The surface to be covered on archaeal elongation factor 1-beta is made of several β-strands and their neighbouring loops. It mixes nonpolar side chains, including methionine, proline and phenylalanine, with polar and acidic ones. The binder is a helical miniprotein of 92 residues.

Target sequence: MSDVAAILKVMPESPEIDLEALKETIKNTIDADSFERIEEEPIGFGLIALNVTIVVDDGEGGTEPAEEALAALDEIQSVEVTDVRRLM

Starting binder sequence: SLESERHKVFIIILWFLVKLQAELREGEITKEEGREKVEEHKEKLEAYIEGMDKDFQERALKAVDELSRKLVEEGEVFELKELKRKIKRFLN

This is the structural model for those sequences.
Amino acid sequence: MSDVAAILKVMPESPEIDLEALKETIKNTIDADSFERIEEEPIGFGLIALNVTIVVDDGEGGTEPAEEALAALDEIQSVEVTDVRRLM
Amino acid sequence: SLESERHKVFIIILWFLVKLQAELREGEITKEEGREKVEEHKEKLEAYIEGMDKDFQERALKAVDELSRKLVEEGEVFELKELKRKIKRFLN
Repeated sequence: MSDVAAILKVMPESPEIDLEALKETIKNTIDADSFERIEEEPIGFGLIALNVTIVVDDGEGGTEPAEEALAALDEIQSVEVTDVRRLM
Repeated sequence: SLESERHKVFIIILWFLVKLQAELREGEITKEEGREKVEEHKEKLEAYIEGMDKDFQERALKAVDELSRKLVEEGEVFELKELKRKIKRFLN
């Protein structure tokens, strides 16, 4: 069984989005067994991205289910996988 | 990655235009103040994208110029999805 750790960079839909509420929505959307943490990343221009760390089984579609679930949320402008590491 | 950096530029432009449109529509700023905000944003954006592909840099600055002119000078108002689509046409 091959676990993969990944970071999903989430950009909110607009600057008016409540980041704490968005964090809760993300936690409730991602499989609890996969979710690790969310960290804020300031990107300049007054903008803040959310870096969501997950651990998933590569044999069960990897990160794609989480990416699709988050990308479907109205509060999210984009989801990008920015780091993928295979765990031993 | 290259895609990640270009996406950040898309978001930077989008949020600037959303805020600019709202401030103009609400009467919070005058047209002259809007022009000043556009020039300030362009200076910061130009510095931010300096290391990127030159053609992309031109498209990004043109997106800000053309769309901000529609908001400030022509008084146009765009829905969020429409703004996203218009910016993407410049950047693609």

Every structure and every effect on binding described here is computed, not measured. Each mutant is made from the running best and compared with it. At first this is the starting design, which the modelling cannot place reliably on the target.

The predicted affinity of the S4R mutant, set against the starting design, comes out about even. The substitution replaces a small hydroxyl side chain near the beginning of helix 1 with a long, positive one. Neither version settles into a dependable position on the target, so there are no contacts to compare, and S4 stays.

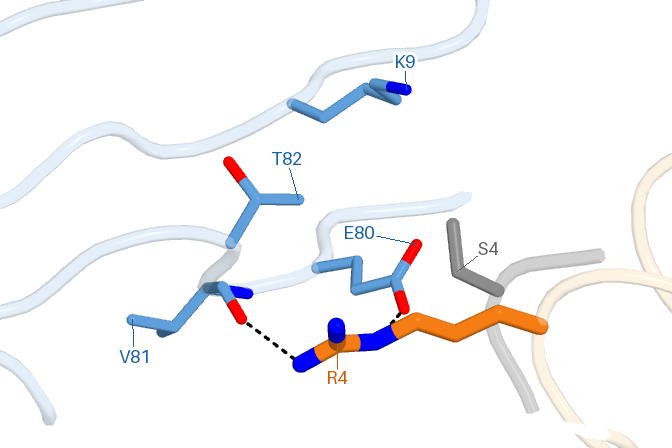
S4R is shown near target K9, E80, V81 and T82, with the old side chain in gray, the new one in orange and the target's residues in blue. The close-ups each come from a single predicted structure, whose polar contacts are dashed; the text counts only contacts that most of the models share.

Once K8L is in place, the binder is predicted to hold the target more tightly. The complex now has a defined arrangement, in which L8 on helix 1 rests against target I43. A nonpolar strand residue probably makes a better neighbour for leucine than for lysine, whose charge is costly to withdraw from water. K8L is carried forward.

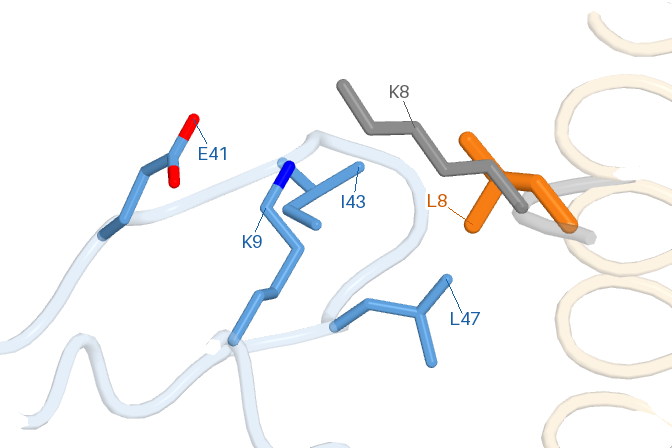
K8L is shown with target K9, E41, I43 and L47.

As a mutant of the running best, W15S is a weaker binder in the prediction. W15, on helix 1, lies against target P12, S14, P15 and L47, and with serine in its place the binder no longer docks convincingly. The likely reason is that a broad indole ring can span these residues, whereas serine leaves most of that surface uncovered. W15 is retained.

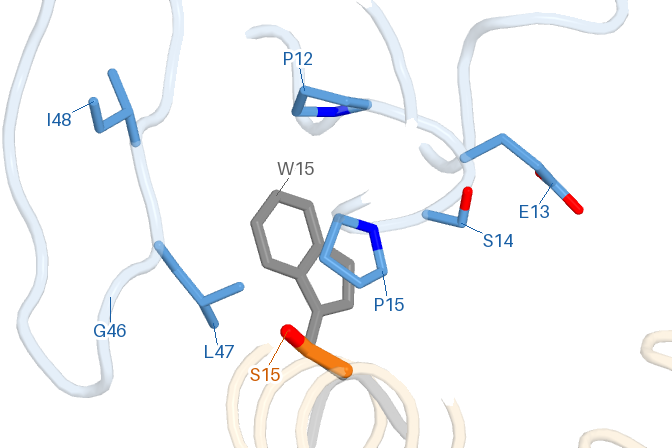
W15S is shown among target P12, E13, S14, P15 and L47.

Incorporating K19L is expected to boost affinity. Both side chains touch target P15 from helix 1, but leucine offers the proline ring a wholly nonpolar surface. One helical turn away, binder W15 also gains contact with target E13, which suggests that this stretch sits more snugly against the loop. K19L joins K8L in the running best.

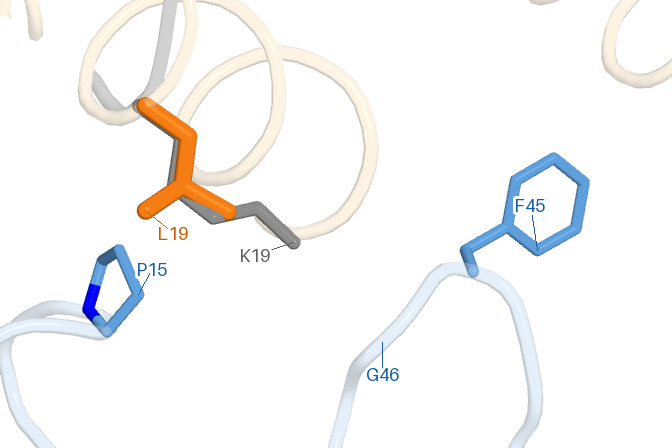
K19L is shown with target P15, F45 and G46.

The computed affinity of the W15V mutant, set against the running best, comes out far behind. Tryptophan covers the target from P12 through P15 and also meets L47, while the valine mutant has no reliable binding mode. Nonpolar character alone therefore seems insufficient at this position, since valine has neither the reach nor the flat face of a ring. The running best is unchanged.

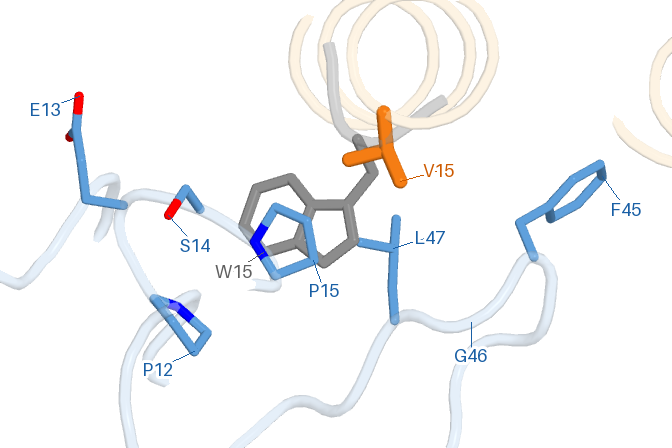
W15V is shown beside target P12 to P15 and F45 to L47.

Once I12M and K84N are made together, the modelled binder holds the target much more loosely. Beforehand, I12 on helix 1 contacts target F45, and K84 on helix 4 forms a salt bridge with target E13 and a hydrogen bond to target Q77. The double mutant cannot be placed with any certainty. Methionine is more flexible than isoleucine, and asparagine lacks the length and charge of lysine. Either change or both could be responsible, and neither is kept.

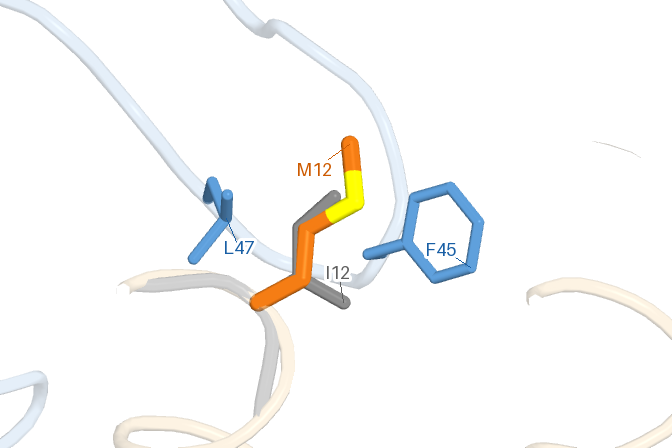
I12M, one substitution of the pair, is shown with target F45 and L47.

As a mutant of the running best, L80H is predicted to be a far stronger binder. Leucine at this helix 4 position simply leans on target E13 and S14. Histidine preserves that packing and adds hydrogen bonds to both the side chain and the backbone of E13. The gain plausibly comes from giving a polar loop partners that leucine cannot supply. L80H is carried forward.

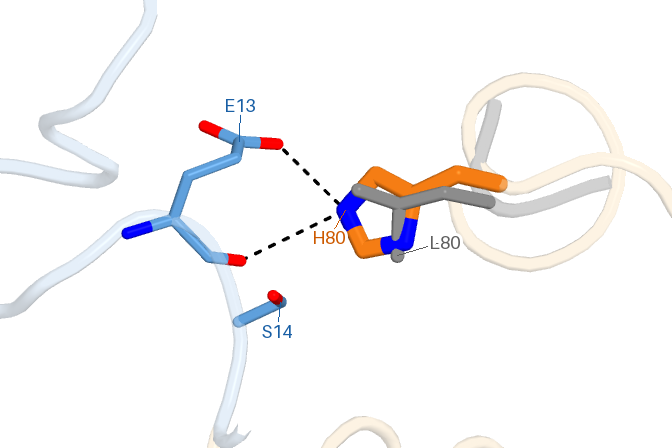
L80H is shown with target E13 and S14.

Incorporating I11N with W15V is expected to reduce affinity sharply. In the running best, I11 on helix 1 fits against target M11, L47 and Q77, and W15 covers the adjoining patch around target P12 and P15. With both replaced, no trustworthy complex emerges. W15V alone is already very damaging in an earlier background, so the result says little about asparagine at position 11. Both substitutions are dropped.

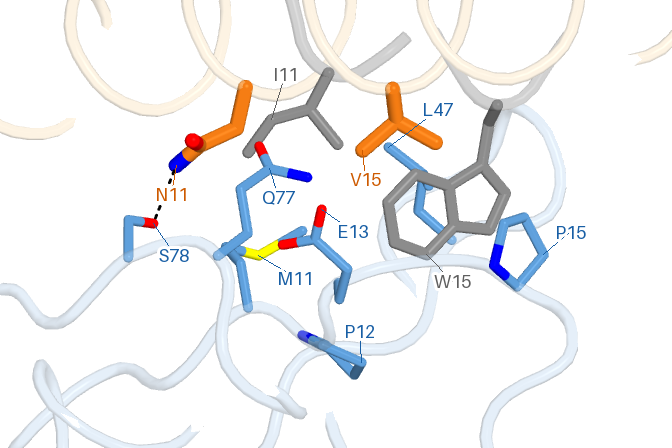
I11N and W15V are shown with target M11, P12, P15, L47 and Q77.

The modelled affinity of the V18I mutant falls far behind that of the running best. V18, on helix 1, touches target P15 and E16, whereas isoleucine keeps only P15. The effect also spreads to target E13, which loses its packing against binder W15 and H80 and its side-chain hydrogen bond with H80. The site appears so closely fitted that one extra carbon shifts the binder against the loop. V18 stays.

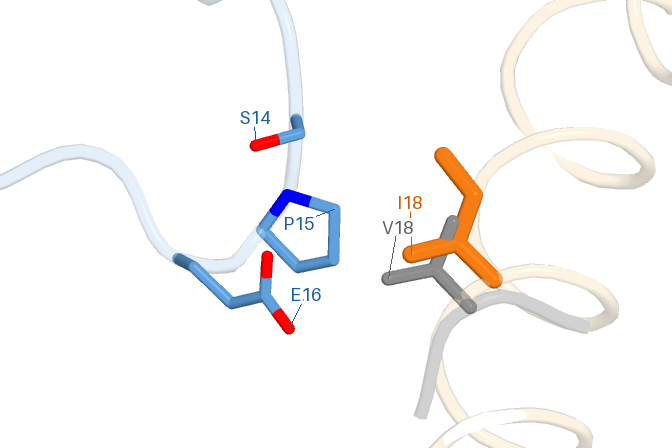
V18I is shown with target S14, P15 and E16.

Once W15Y is introduced, the binder is predicted to hold the target about as before. Tyrosine keeps the contacts with target S14, P15 and L47. It gives up tryptophan's packing against P12 and E13 but makes a hydrogen bond to the P12 backbone, which may compensate. Taken with serine and valine, this points to a large aromatic ring as the useful feature. With no clear gain, the running best keeps W15.

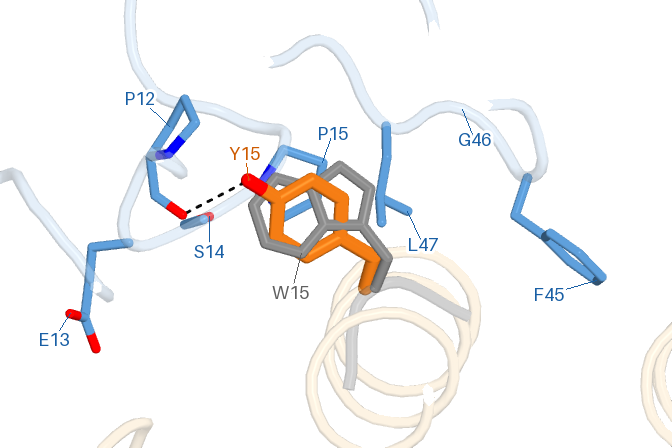
W15Y is shown among target P12, E13, S14, P15 and L47.

As a mutant of the running best, H7N is computed to be a weaker binder. H7, on helix 1, both hydrogen-bonds to target S78 and lies against it. Asparagine retains the hydrogen bond but loses the packing, so the imidazole ring probably contributes through its surface as well as its polarity. H7 is retained.

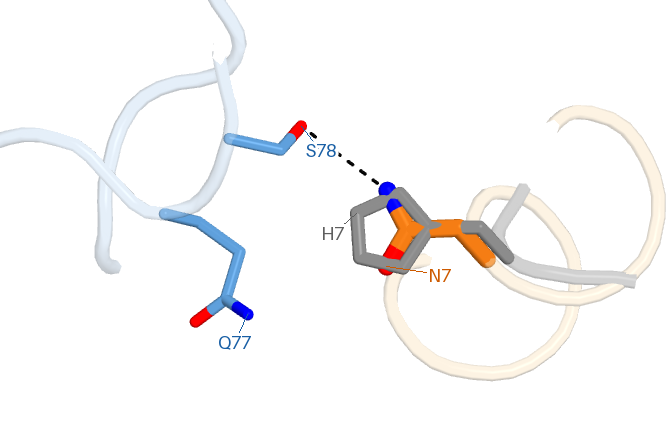
H7N is shown with target Q77 and S78.

Incorporating I11M and A22R, both on helix 1, is predicted to raise affinity. The binder's new M11 meets the same target residues as isoleucine does, namely M11, L47 and Q77. At position 22, alanine hardly reaches target E16, whereas arginine forms a salt bridge with it. Elsewhere, binder H41 loses contact with target F45. The new charge pair is an attractive explanation, but neither substitution is tested alone, so the credit belongs to the two together. Both are carried forward.

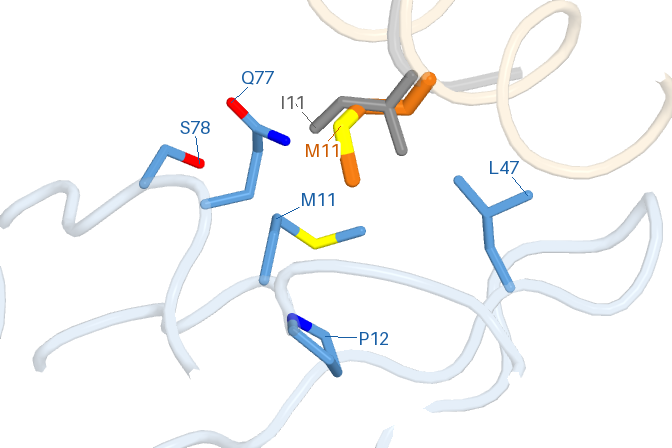
I11M, one substitution of the pair, is shown with target M11, P12, L47, Q77 and S78.

The predicted affinity of the K84M mutant, set against the running best, comes out roughly level. Methionine only grazes target E13 and Q77, giving up lysine's salt bridge to the first and hydrogen bond to the second. The contacts alone do not explain why this costs so little, although such bonds often yield only a small net benefit when water competes for them. K84 stays.

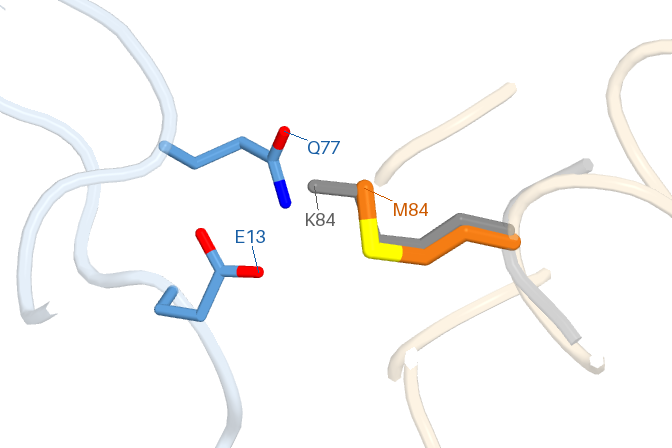
K84M is shown with target E13 and Q77.

Once W15I is made, the binder is expected to grip the target far more loosely. In the current running best, W15 adds a hydrogen bond to the backbone of target G46 to its packing against P12 through P15 and L47. The isoleucine mutant finds no well-defined position. Like valine, isoleucine is branched close to the backbone and has no side-chain hydrogen-bond donor, and it apparently cannot stand in for a ring. The substitution is discarded.

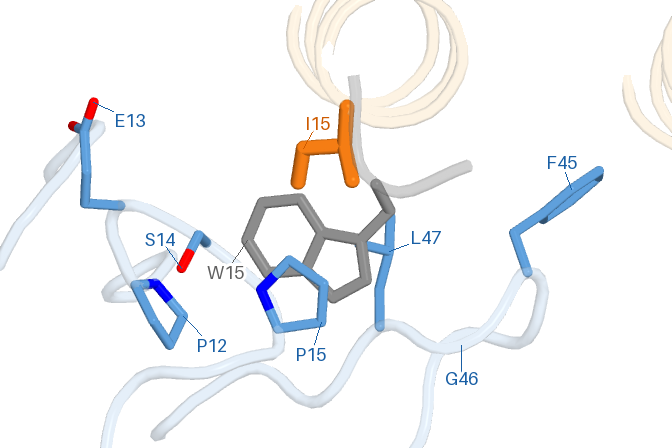
W15I is shown beside target P12 to P15 and F45 to L47.

As a mutant of the running best, L19V is about equally effective in the modelled complex. Valine touches target P15 just as leucine does. Together with the earlier comparison to lysine, this suggests that nonpolar character matters more here than exact size. L19 remains.

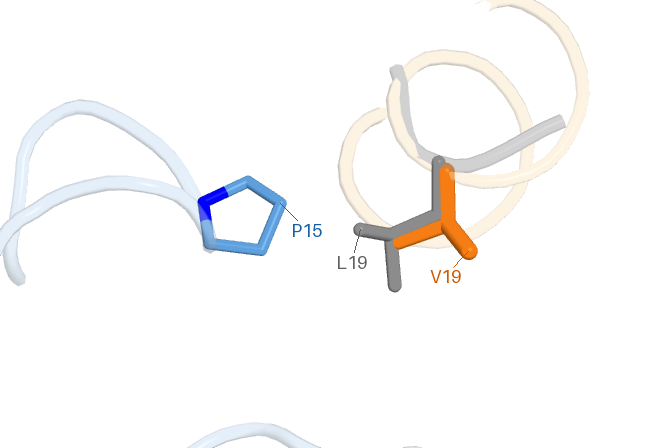
L19V is shown with target P15.

Incorporating L14F is predicted to leave affinity much the same. L14, on helix 1, only brushes target E13 and Q77. Phenylalanine makes contact with target S14, and binder K84 gains a hydrogen bond to the E13 backbone. In exchange, binder H80 loses its own bond to that backbone and its packing against E13, and binder M11 parts from target L47. The gains and losses seem to cancel, and L14 is kept.

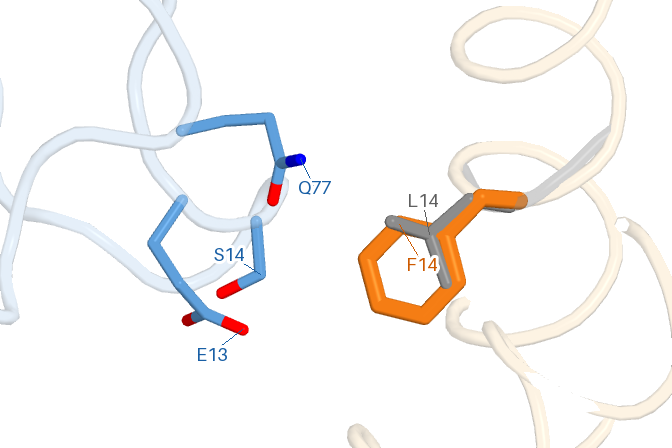
L14F is shown with target E13, S14 and Q77.

The computed affinity of the I12Y mutant comes out behind that of the running best. I12 sits against target F45 and L47. Tyrosine keeps both and extends to target I43, while binder H41 regains contact with F45. However, binder L8 loses I43, and binder M11 separates from target M11. The larger ring probably wins its extra contact by displacing well-placed neighbours. I12 stays.

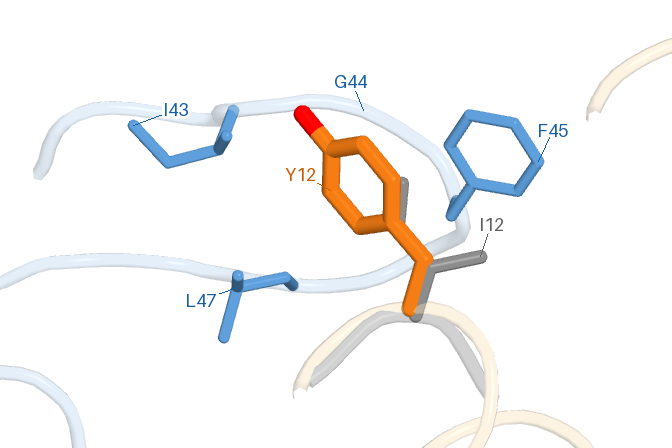
I12Y is shown with target I43, G44, F45 and L47.

Once F10S is in place, the binder is predicted to hold the target more loosely. F10, on helix 1, makes only glancing contact with target Q77. Serine has no lasting contact with the target, and binder H41 again meets target F45. These small differences do not account for the loss, though the ring may help support the binder's own structure. F10 is retained.

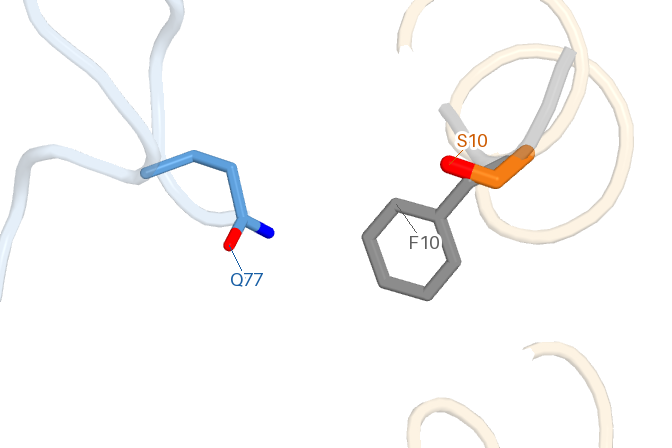
F10S is shown with target Q77.

The best design overall carries K8L, I11M, K19L, A22R and L80H. It is predicted to bind far better than the starting design, and its interface is modelled with confidence.

Final binder sequence: SLESERHLVFMIILWFLVLLQRELREGEITKEEGREKVEEHKEKLEAYIEGMDKDFQERALKAVDELSRKLVEEGEVFEHKELKRKIKRFLN

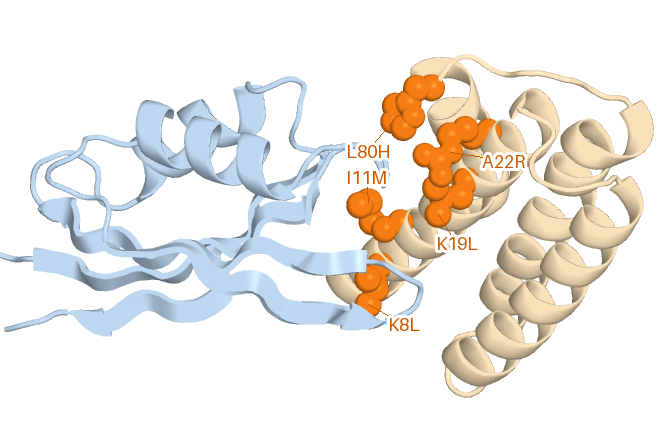
The whole final complex is shown with the target in pale blue, the binder in pale orange and the side chains that differ from the start as orange spheres.

The predictions favor a binder that lays a largely nonpolar face of helix 1 across this target, centred on a large aromatic residue at position 15. Tryptophan or tyrosine serves there, covering target S14, P15 and L47. Around it, the preferred side chains are leucine at 8 against target I43, isoleucine at 12 against F45 and L47, and valine at 18 with leucine or valine at 19 against P15. Methionine at 11, facing target M11 and L47, is favored in combination with arginine at 22, facing E16. Binder K44 and Y48 on helix 2 also cover target F45, although no mutant tests them.

At the polar parts of the site, the predictions favor histidines that both pack and hydrogen-bond, at binder position 80 against target E13 and at position 7 against target S78. Binder S4 bonds to target E80 in the final model, and K84 pairs with E13, though methionine does about as well at 84. The choices to avoid are small or aliphatic residues at binder position 15, lysine at 8 or 19, asparagine at 7 and serine at 10. Added bulk in the form of tyrosine at 12 or isoleucine at 18 is also disfavored, because in the models it costs neighbouring residues their contacts.